The binder covered a mostly helical surface of a Fis family transcriptional regulator from Burkholderiaceae. At its centre lay a patch of small and hydrophobic side chains, with acidic residues along one edge and an arginine-bearing helix end and loop at another. All structures and binding effects described here were computed, not observed in experiments.

Target sequence: MLLPLPASSAREVSLANHLTFAACKRDGSAHLVNELIRLVYVTFYVQEAGYGETDLIVYSRAEAALERCLGRAESGGVWQIEPQDAGLFEEILRQADRQLERAPCHRLFEARERVERFARSSRQSPLPSLTPED

Starting binder, a 93-residue minibinder: MYQFAKWLLRLLRGTVNDPRYRSEKYAEAYRQFKALFSEAYSLIEDYENNDFDDDETDEFLDEMDDIHDEFEEVFEEIDELKAEEEDDDDDDD

Predicted complex (target, then binder):
């Protein structure tokens, strides 16, 4: 598909993304945290394909925040995103909304496929390192 | 170990440790979460302790995909149980 999603479809995806984040701010779950990390990675891949301007550090810090959230969940079953991290996800949500309006559908589909390929790989993260190894 | 499998095991571990599911209302869902965690743990242990070829690795990842699908189905059940709780929250006259 060389065109963006129909407006109604874009609104549905946007609503789902915002509701997922809102739930994770108060009372998340493994399902919702998993949806949120996928959102971070899909948004990054669409930006890498040419649709986005969010600083790479925002994606990296959001990933780290979800890693901390998962660590707390593993030890005590608490799935809440910390309030100091909320701004990171708000910025990513704004970027994802711009992508839903502007990116051709095939770019969105390709980004989802890249997340699936990453998931079956041995890589630790799809994001580039901000502190290069020696 | 593959990132998908590791992430899923951690999601399952967190869910088993979540006190919200230990109530009587969620008892069946919780049994399913525990069973899925045990299965995933065993599959990953087998993968880590053996030298899987490409076919064995593909089968392992497909089995982990099946566990993930079942995990999501249990969350659909959780959502249904939550909707029942909201409907059952009538005034008590």
């Amino acid at each position: 598909m060389l065109l963006p999603l129909p407006a109604s479809s874009a609104r549905e995806v946007s609503l789902a993304n915002h509701l997922t984040f809102a739930a994770c701010k108060r009372d998340g779950s493994a399902h919702l945290v998993n949806e949120l990390i996928r959102l971070v990675y899909v948004t990054f891949y669409v930006q890498e394909a040419g649709y986005g301007e969010t600083d790479l550090i925002v994606y990296s810090r959001a990933e780290a925040a979800l890693e901390r959230c998962l660590g707390r969940a593993e030890s005590g079953g608490v799935w809440q995103i910390e309030p100091q991290d909320a701004g990171l996800f708000e910025e990513i949500l704004r970027q994802a909304d711009r992508q839903l309006e502007r990116a051709p559908c095939h770019r969105l589909f390709e980004a989802r496929e890249r997340v699936e390929r990453f998931a079956r790989s041995s890589r630790q993260s799809p994001l580039p390192s901000l502190t290069p190894e020696d | 170990m593959y990132q998908f499998a590791k992430w899923l095991l951690r999601l399952l571990r967190g869910t088993v440790n979540d006190p919200r599911y230990r109530s009587e209302k969620y008892a069946e869902a919780y049994r399913q979460f525990k069973a899925l965690f045990s299965e995933a743990y065993s599959l990953i242990e087998d993968y880590e302790n053996n030298d899987f070829d490409d076919d064995e690795t593909d089968e392992f990842l497909d089995e982990m995909d099946d566990i993930h699908d079942e995990f999501e189905e249990v969350f659909e059940e959780i959502d249904e149980l939550k909707a029942e709780e909201e409907d059952d929250d009538d005034d008590d006259d």

The binder met this surface mainly with its first and third helices. In the first, Trp7 lay against target Ile37 and Leu70 and hydrogen-bonded to Asn34, while Arg10 formed salt bridges with target Glu67 and Glu74. In the third, Asp62 and Asp65 paired with target Arg120. Each trial altered the running best, initially the starting design. Changed residues below always belong to the binder, and the residues they touched belong to the target.

Trial 1 changed Asn17 to His in the first helix, where the asparagine hydrogen-bonded to the backbone of target Glu74. The prediction was that this weakened binding greatly, and the change was dropped. The variant could not be placed on the target with confidence. A rigid imidazole ring may have been unable to reach the backbone at the angle the amide did.

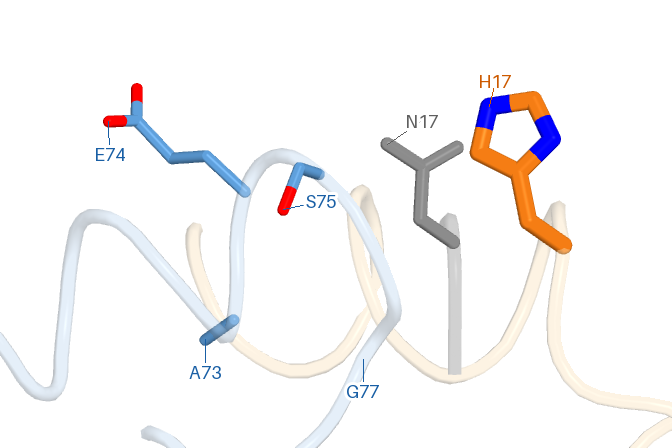
Asn17 to His, overlaid on the earlier pose near target Ala73, Glu74 and Ser75, with the old side chain gray, the new one orange and target residues blue. Only one of the repeated predictions is pictured each time, with dashes for its possible hydrogen bonds; the text counts only contacts that most of the models share.

Trial 2 changed Phe4 to Tyr at the start of the first helix. The phenylalanine rested on target Ala119, and their backbones shared a hydrogen bond. The model flagged this as probably making no difference to affinity, so Phe4 stayed. Tyrosine still rested on Ala119, though the backbone bond was gone. The ring seemed to do the packing, with the hydroxyl finding no partner.

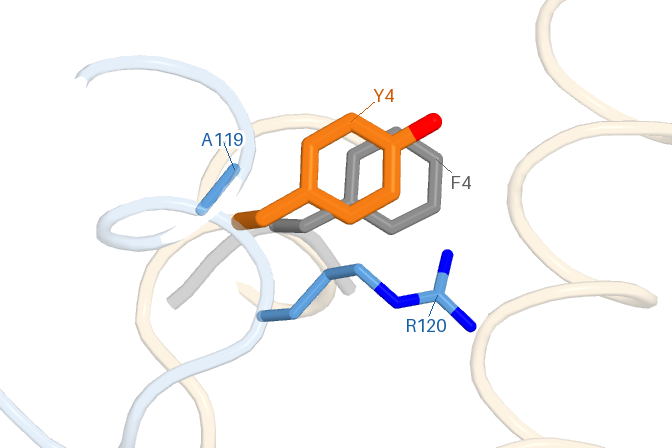
Phe4 to Tyr beside target Ala119 and Arg120.

Trial 3 changed Gln3 to Ser in the N-terminal loop, where glutamine lay against target Phe118. Judged against the running best, the predicted effect on binding was an improvement, and Ser3 was carried forward. Serine only brushed target Ser121, Arg123 and Gln124. These light contacts did not explain the gain, although a smaller side chain may have let the binder's tip settle more easily beside the target loop.

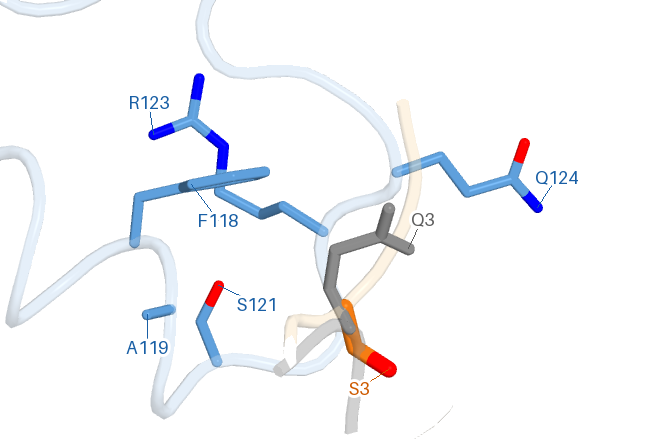
Gln3 to Ser among target Phe118, Ser121, Arg123 and Gln124.

Trial 4 combined Phe4 to Leu, Leu11 to Phe, Asn17 to Asp and Glu72 to Gln. Phe4 and Asn17 had the contacts already described. Leu11, in the first helix, nestled against target Ala30, Asn34 and Trp79, and Glu72, in the third, hydrogen-bonded to target His31. In the model, the variant behaved as a badly compromised binder and was discarded. No reliable complex emerged, and no one change could be blamed. Phenylalanine may have crowded the leucine's site, and aspartate cannot donate a hydrogen bond to a backbone carbonyl.

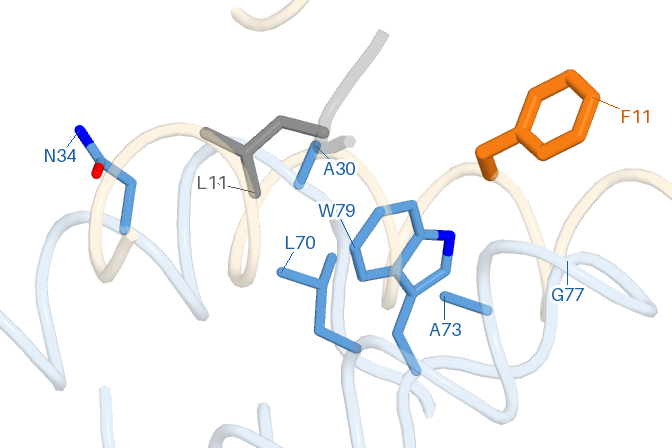
Leu11 to Phe, overlaid on the earlier pose among target Ala30, Asn34, Leu70 and Trp79.

Trial 5 changed Tyr2 to Phe, Asp18 to Glu, Tyr21 to Met and Phe75 to Tyr. The two loop tyrosines grazed target Gln124 and Ser29 respectively. Asp18, just after the first helix, touched target Gly77 and hydrogen-bonded to Trp79, while Phe75, in the third helix, covered target Ala30 and His31. Per the model, the set probably impaired recognition of the target severely, and it was not kept. Its pose was uncertain. Lengthening Asp18 could have displaced the carboxylate from Trp79, but that change was not isolated.

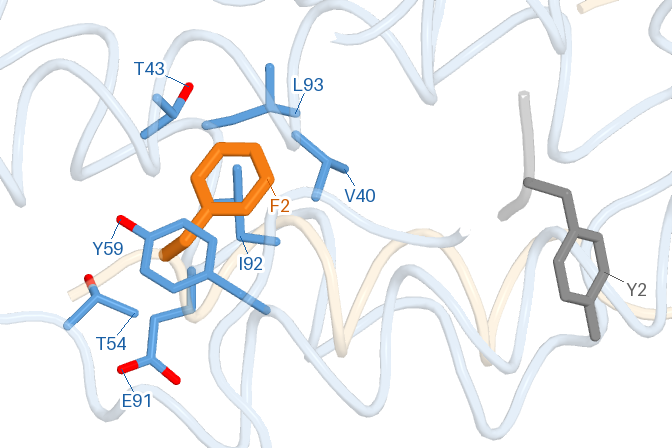
Tyr2 to Phe, overlaid on the earlier pose, with target residues including Val40, Thr43 and Tyr59.

Trial 6 altered the end of the first helix with Arg13 to His, Gly14 to Tyr, Thr15 to Leu and Asn17 to Ser. Arg13 formed a salt bridge with target Glu74, whose backbone Asn17 bound. Gly14 and Thr15 lightly touched target Trp79 and nearby residues. Relative to the running best, predicted affinity was sharply lowered, and the set was dropped. No dependable pose was found. Plausibly, the changes weakened both links to Glu74 while adding bulk where the helix passed close to the target.

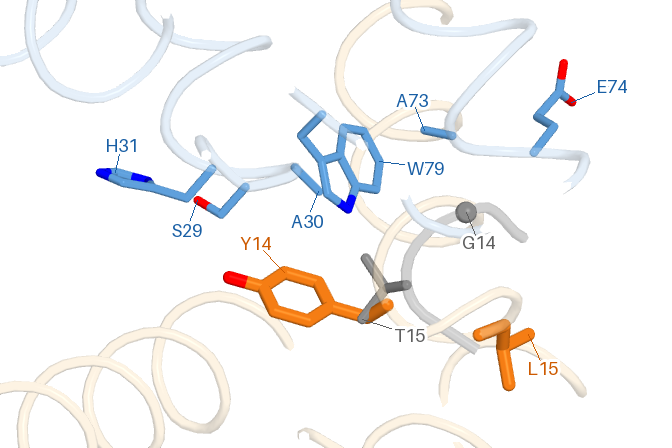
Thr15 to Leu and Gly14 to Tyr, overlaid on the earlier pose near target Ala30, Glu74 and Trp79.

Trial 7 changed Tyr2 to Ala, Phe4 to Trp, Asp58 to Glu and Leu61 to Tyr. Tyr2 skimmed target Gln124 and Phe4 sat on Ala119. In the third helix, Asp58 was just within reach of target Arg120 and Leu61 leaned on it. The expectation from modelling was much weaker binding, so the running best stood. Without a trustworthy pose, there were no contacts to show which change or combination was responsible.

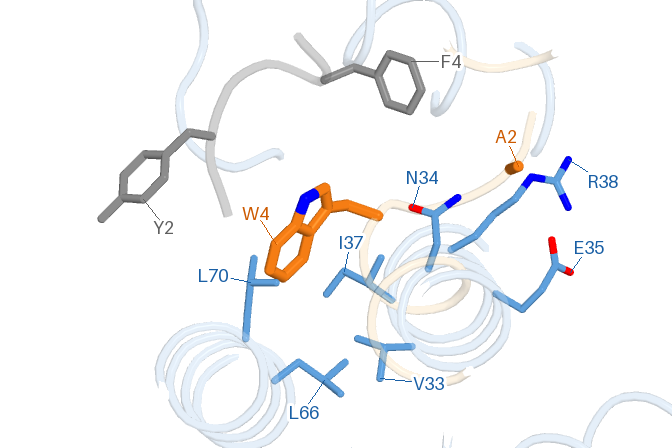
Phe4 to Trp and Tyr2 to Ala, overlaid on the earlier pose near target Asn34, Ile37, Arg38 and Leu66.

Trial 8 changed Phe4 to Leu, Arg13 to Lys, Asp62 to Glu and Glu72 to Val. The old residues contacted target Ala119, Glu74, Arg120 and His31 respectively, with Arg13 and Asp62 forming salt bridges. The model flagged a large likely loss of affinity, and none was kept. Leu4 lay on Phe118 and Ala119 without the backbone bond. Lys13 touched Glu74 without a salt bridge, Glu62 made no lasting contact, and Val72 touched His31 without a hydrogen bond. Binder Leu11 gained contact with target Leu70, but binder Trp7 lost its bond to Asn34. The combined loss of polar contacts was the likely cause, suggesting that keeping a charge did not guarantee keeping its geometry.

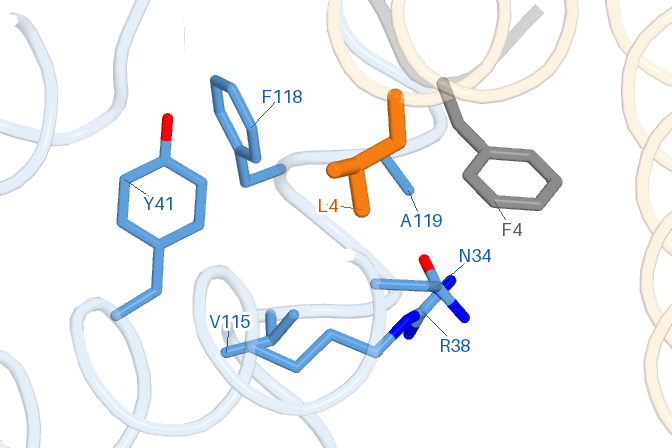
Phe4 to Leu near target Tyr41, Phe118 and Ala119.

Trial 9 changed Met1 to Val, Arg13 to Ala, Asp18 to Val and Phe71 to Tyr. Met1 had no consistent partner, Arg13 and Asp18 held target Glu74 and Trp79, and Phe71, in the third helix, lay on target Ala30. The computed effect on binding was a large reduction, and the set was rejected. The binder's placement was unreliable. Neither alanine nor valine could supply the polar contact it replaced, which may have contributed.

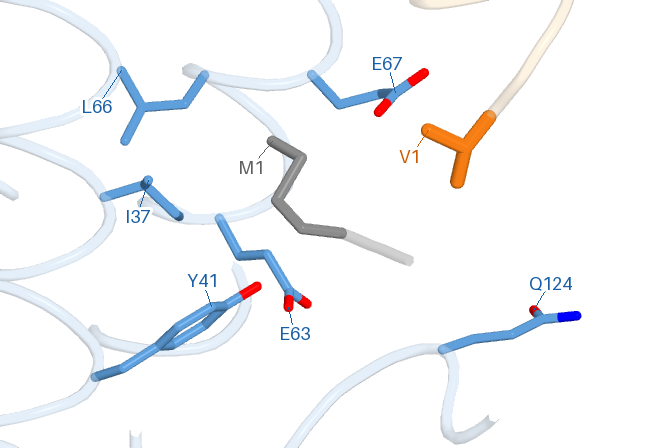
Met1 to Val, overlaid on the earlier pose near target Ile37, Tyr41 and Leu66.

Trial 10 changed Met1 to Val, Tyr2 to Phe, Arg13 to Asn and Asp18 to Ala. The first two residues had little contact with the target, while the latter two bonded to its Glu74 and Trp79. This variant behaved as a far poorer binder in the prediction and was set aside. Again no convincing pose formed. Losing the same two polar links was a plausible cause, though the N-terminal changes could not be excluded.

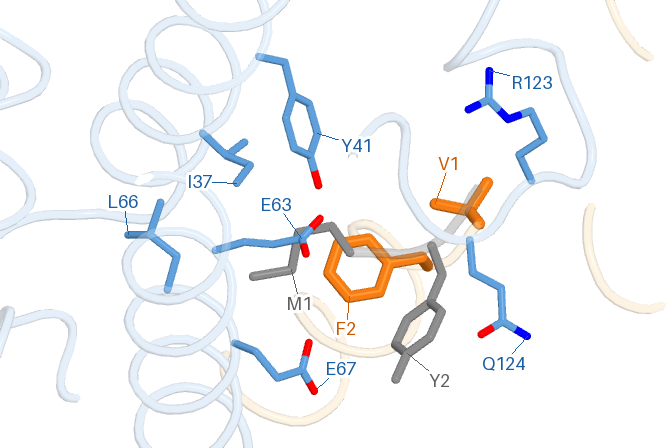
Met1 to Val and Tyr2 to Phe, overlaid on the earlier pose near target Tyr41, Glu67 and Gln124.

Trial 11 changed Phe4 to Trp, Thr15 to Ala, Leu61 to Tyr and His68 to Glu. Phe4 sat on target Ala119, Thr15 grazed Ala30 and Trp79, Leu61 leaned on Arg120, and His68, in the third helix, just reached Asn34. Per the model, the set probably enhanced recognition of the target, and it became the running best. Trp4 lacked the backbone bond but spread across target Asn34, Ile37, Arg38, Tyr41 and Ala119. Tyr61 lay along Arg120 and Ser121 and hydrogen-bonded to the Ser121 backbone. Glu68 bonded to Asn34 and formed a salt bridge with Arg38, while Ala15 only brushed Trp79. Binder Trp7, Leu11 and Phe71 also gained packing, though Asp18 left target Gly77.

Broader aromatic coverage and a new charge pair offered a reasonable explanation, but no single change could be credited. Trp4 and Tyr61 had also appeared in trial 7, so their accompanying changes evidently mattered.

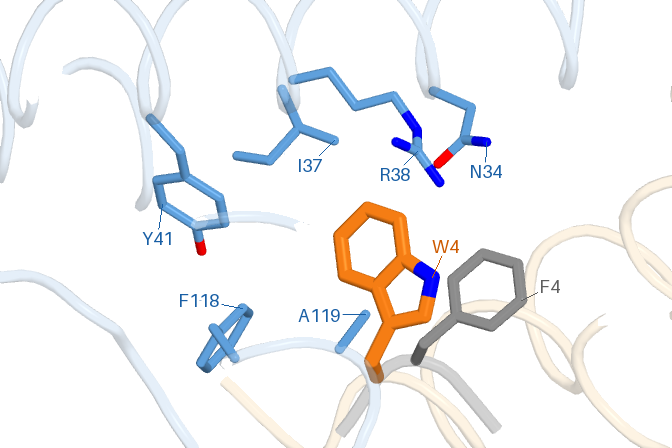
Phe4 to Trp among target Asn34, Ile37, Arg38, Tyr41 and Ala119.

Trial 12 changed only Arg13 to Leu, at the salt bridge with target Glu74. Relative to the new running best, modelled affinity fell steeply, and Arg13 stayed. The variant had no well-defined pose. Leucine cannot pair with a carboxylate, and this isolated change supported the inference that losing the bridge had also hurt the variants with His, Lys, Ala or Asn here.

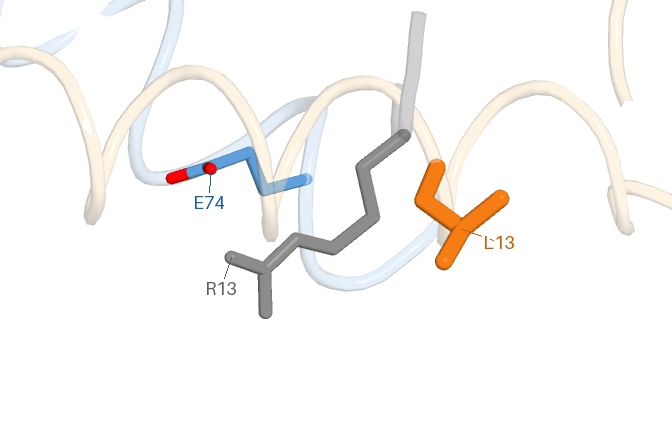
Arg13 to Leu, overlaid on the earlier pose beside target Glu74.

Trial 13 changed Tyr2 to Ala, where the tyrosine now lightly touched target Glu67, Arg123 and Gln124. The prediction was that binding stayed about the same, and the change was not adopted. Alanine just reached target Ser122. The ring apparently contributed little, making this change alone a less likely cause of the result in trial 7.

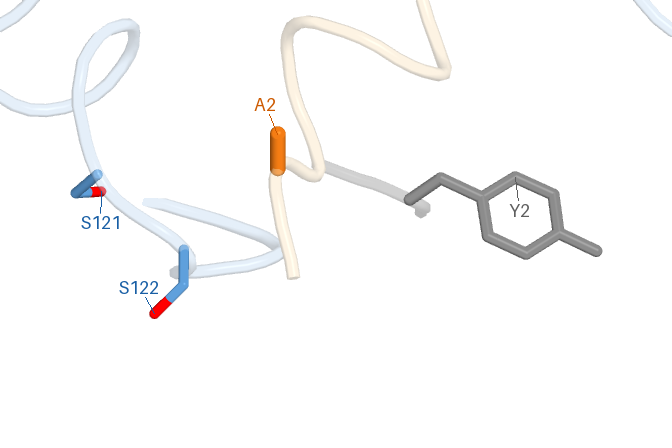
Tyr2 to Ala near target Ser121 and Ser122, with the old binder overlaid on the new pose.

Trial 14 changed Phe75 to Tyr, where the ring covered target Ser29, Ala30 and His31. The model flagged no appreciable shift in affinity, so Phe75 remained. Tyrosine kept that packing and added a hydrogen bond to the Ala30 backbone. The bond may merely have repaid the cost of taking the hydroxyl out of water.

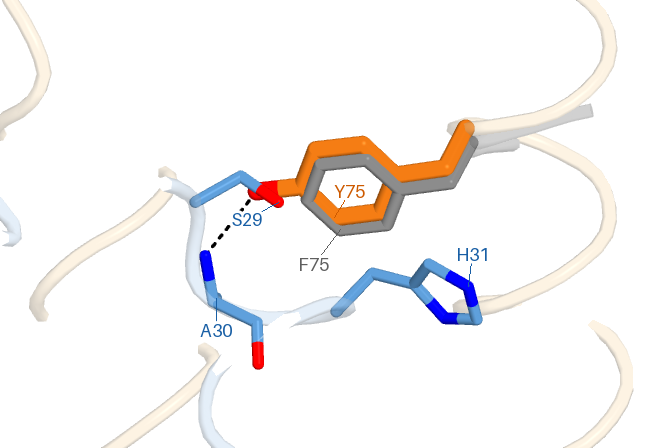
Phe75 to Tyr against target Ser29, Ala30 and His31.

Trial 15 changed Ser3 to His, Leu11 to Val, Asp18 to Asn and Phe71 to Val. Ser3 rested on target Ser122, Leu11 sat among Ala30, Asn34, Leu70 and Trp79, Asp18 bonded to Trp79, and Phe71 covered Ala30 and His31. Against the running best, the predicted effect was a large reduction in binding, and the set was dropped. No pose could be trusted. The smaller valines may have left gaps in the central packing, but the other changes could have shared the blame.

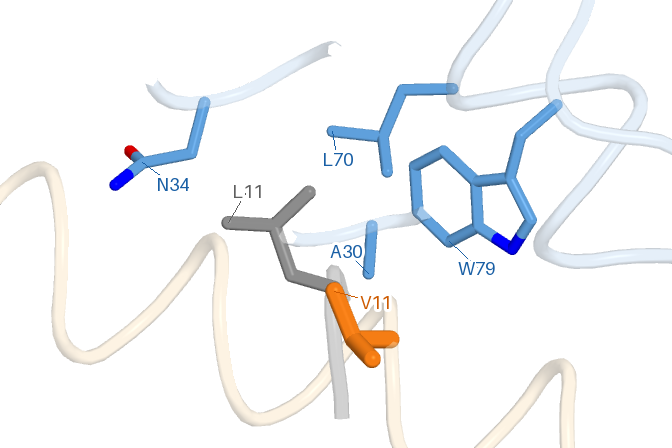
Leu11 to Val among target Ala30, Asn34, Leu70 and Trp79.

Trial 16 changed Tyr2 to Ala, Asn17 to Lys, Ile44 to Val and Val74 to Thr. Tyr2 grazed the target and Asn17 bonded to its Glu74 backbone, while binder Ile44 and Val74, in the second and third helices, had no persistent target contact. In the model, the variant behaved much like the running best and did not replace it. Lys17 kept the backbone bond, Ala2 brushed target Glu67 and Gln124, and Val44 and Thr74 stayed clear of the target. Binder Leu11 lost contact with target Leu70. A flexible lysine could apparently donate the bond where histidine may have been too constrained.

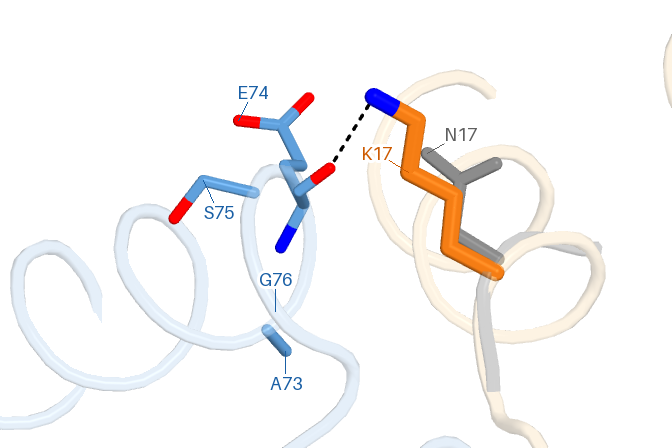
Asn17 to Lys beside target Ala73, Glu74 and Ser75.

The best design overall came from trial 11 and carried Gln3 to Ser, Phe4 to Trp, Thr15 to Ala, Leu61 to Tyr and His68 to Glu. It was predicted to bind far better than the start, with a confidently modelled interface.

Final binder: MYSWAKWLLRLLRGAVNDPRYRSEKYAEAYRQFKALFSEAYSLIEDYENNDFDDDETDEFYDEMDDIEDEFEEVFEEIDELKAEEEDDDDDDD

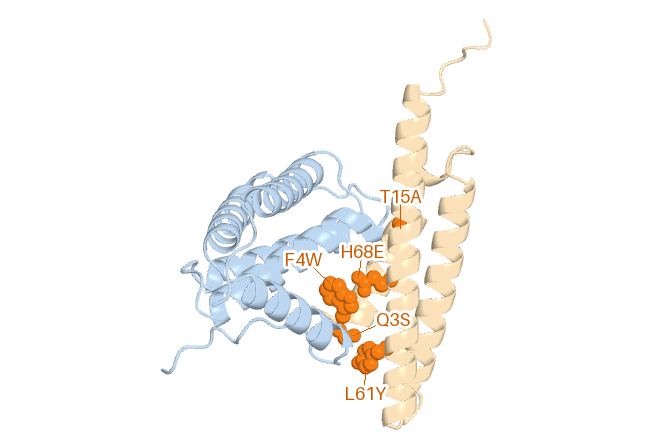
The whole final complex, with the target pale blue, the binder pale orange and side chains that differ from the start as orange spheres.

For this target, the predictions favored a hydrophobic centre ringed by well-placed polar partners. Binder Trp4 and Trp7 covered the surface around target Ile37, Leu11 fitted between target Ala30, Leu70 and Trp79, and aromatic rings at binder positions 71 and 75 lay over target Ala30 and His31. At the acidic edge, they favored binder Arg10 and especially Arg13 against target Glu74, an Asn or Lys donor at position 17 for its backbone, and Asp18 for target Trp79. The target's Arg120 was met by binder Asp62, Asp65 and Tyr61, and its Arg38 by Glu68. Serine was preferred to glutamine at binder position 3, while position 2 tolerated Ala and position 75 took Tyr or Phe.

The clearest things to avoid, by these predictions, were removing Arg13 and putting histidine at position 17. Resizing Leu11, altering Asp18, lengthening Asp62 and adding bulk at positions 14 and 15 also accompanied large predicted losses, but only alongside other changes. Binder Glu72 ended up near the like charge of target Glu35, a possible remaining weakness.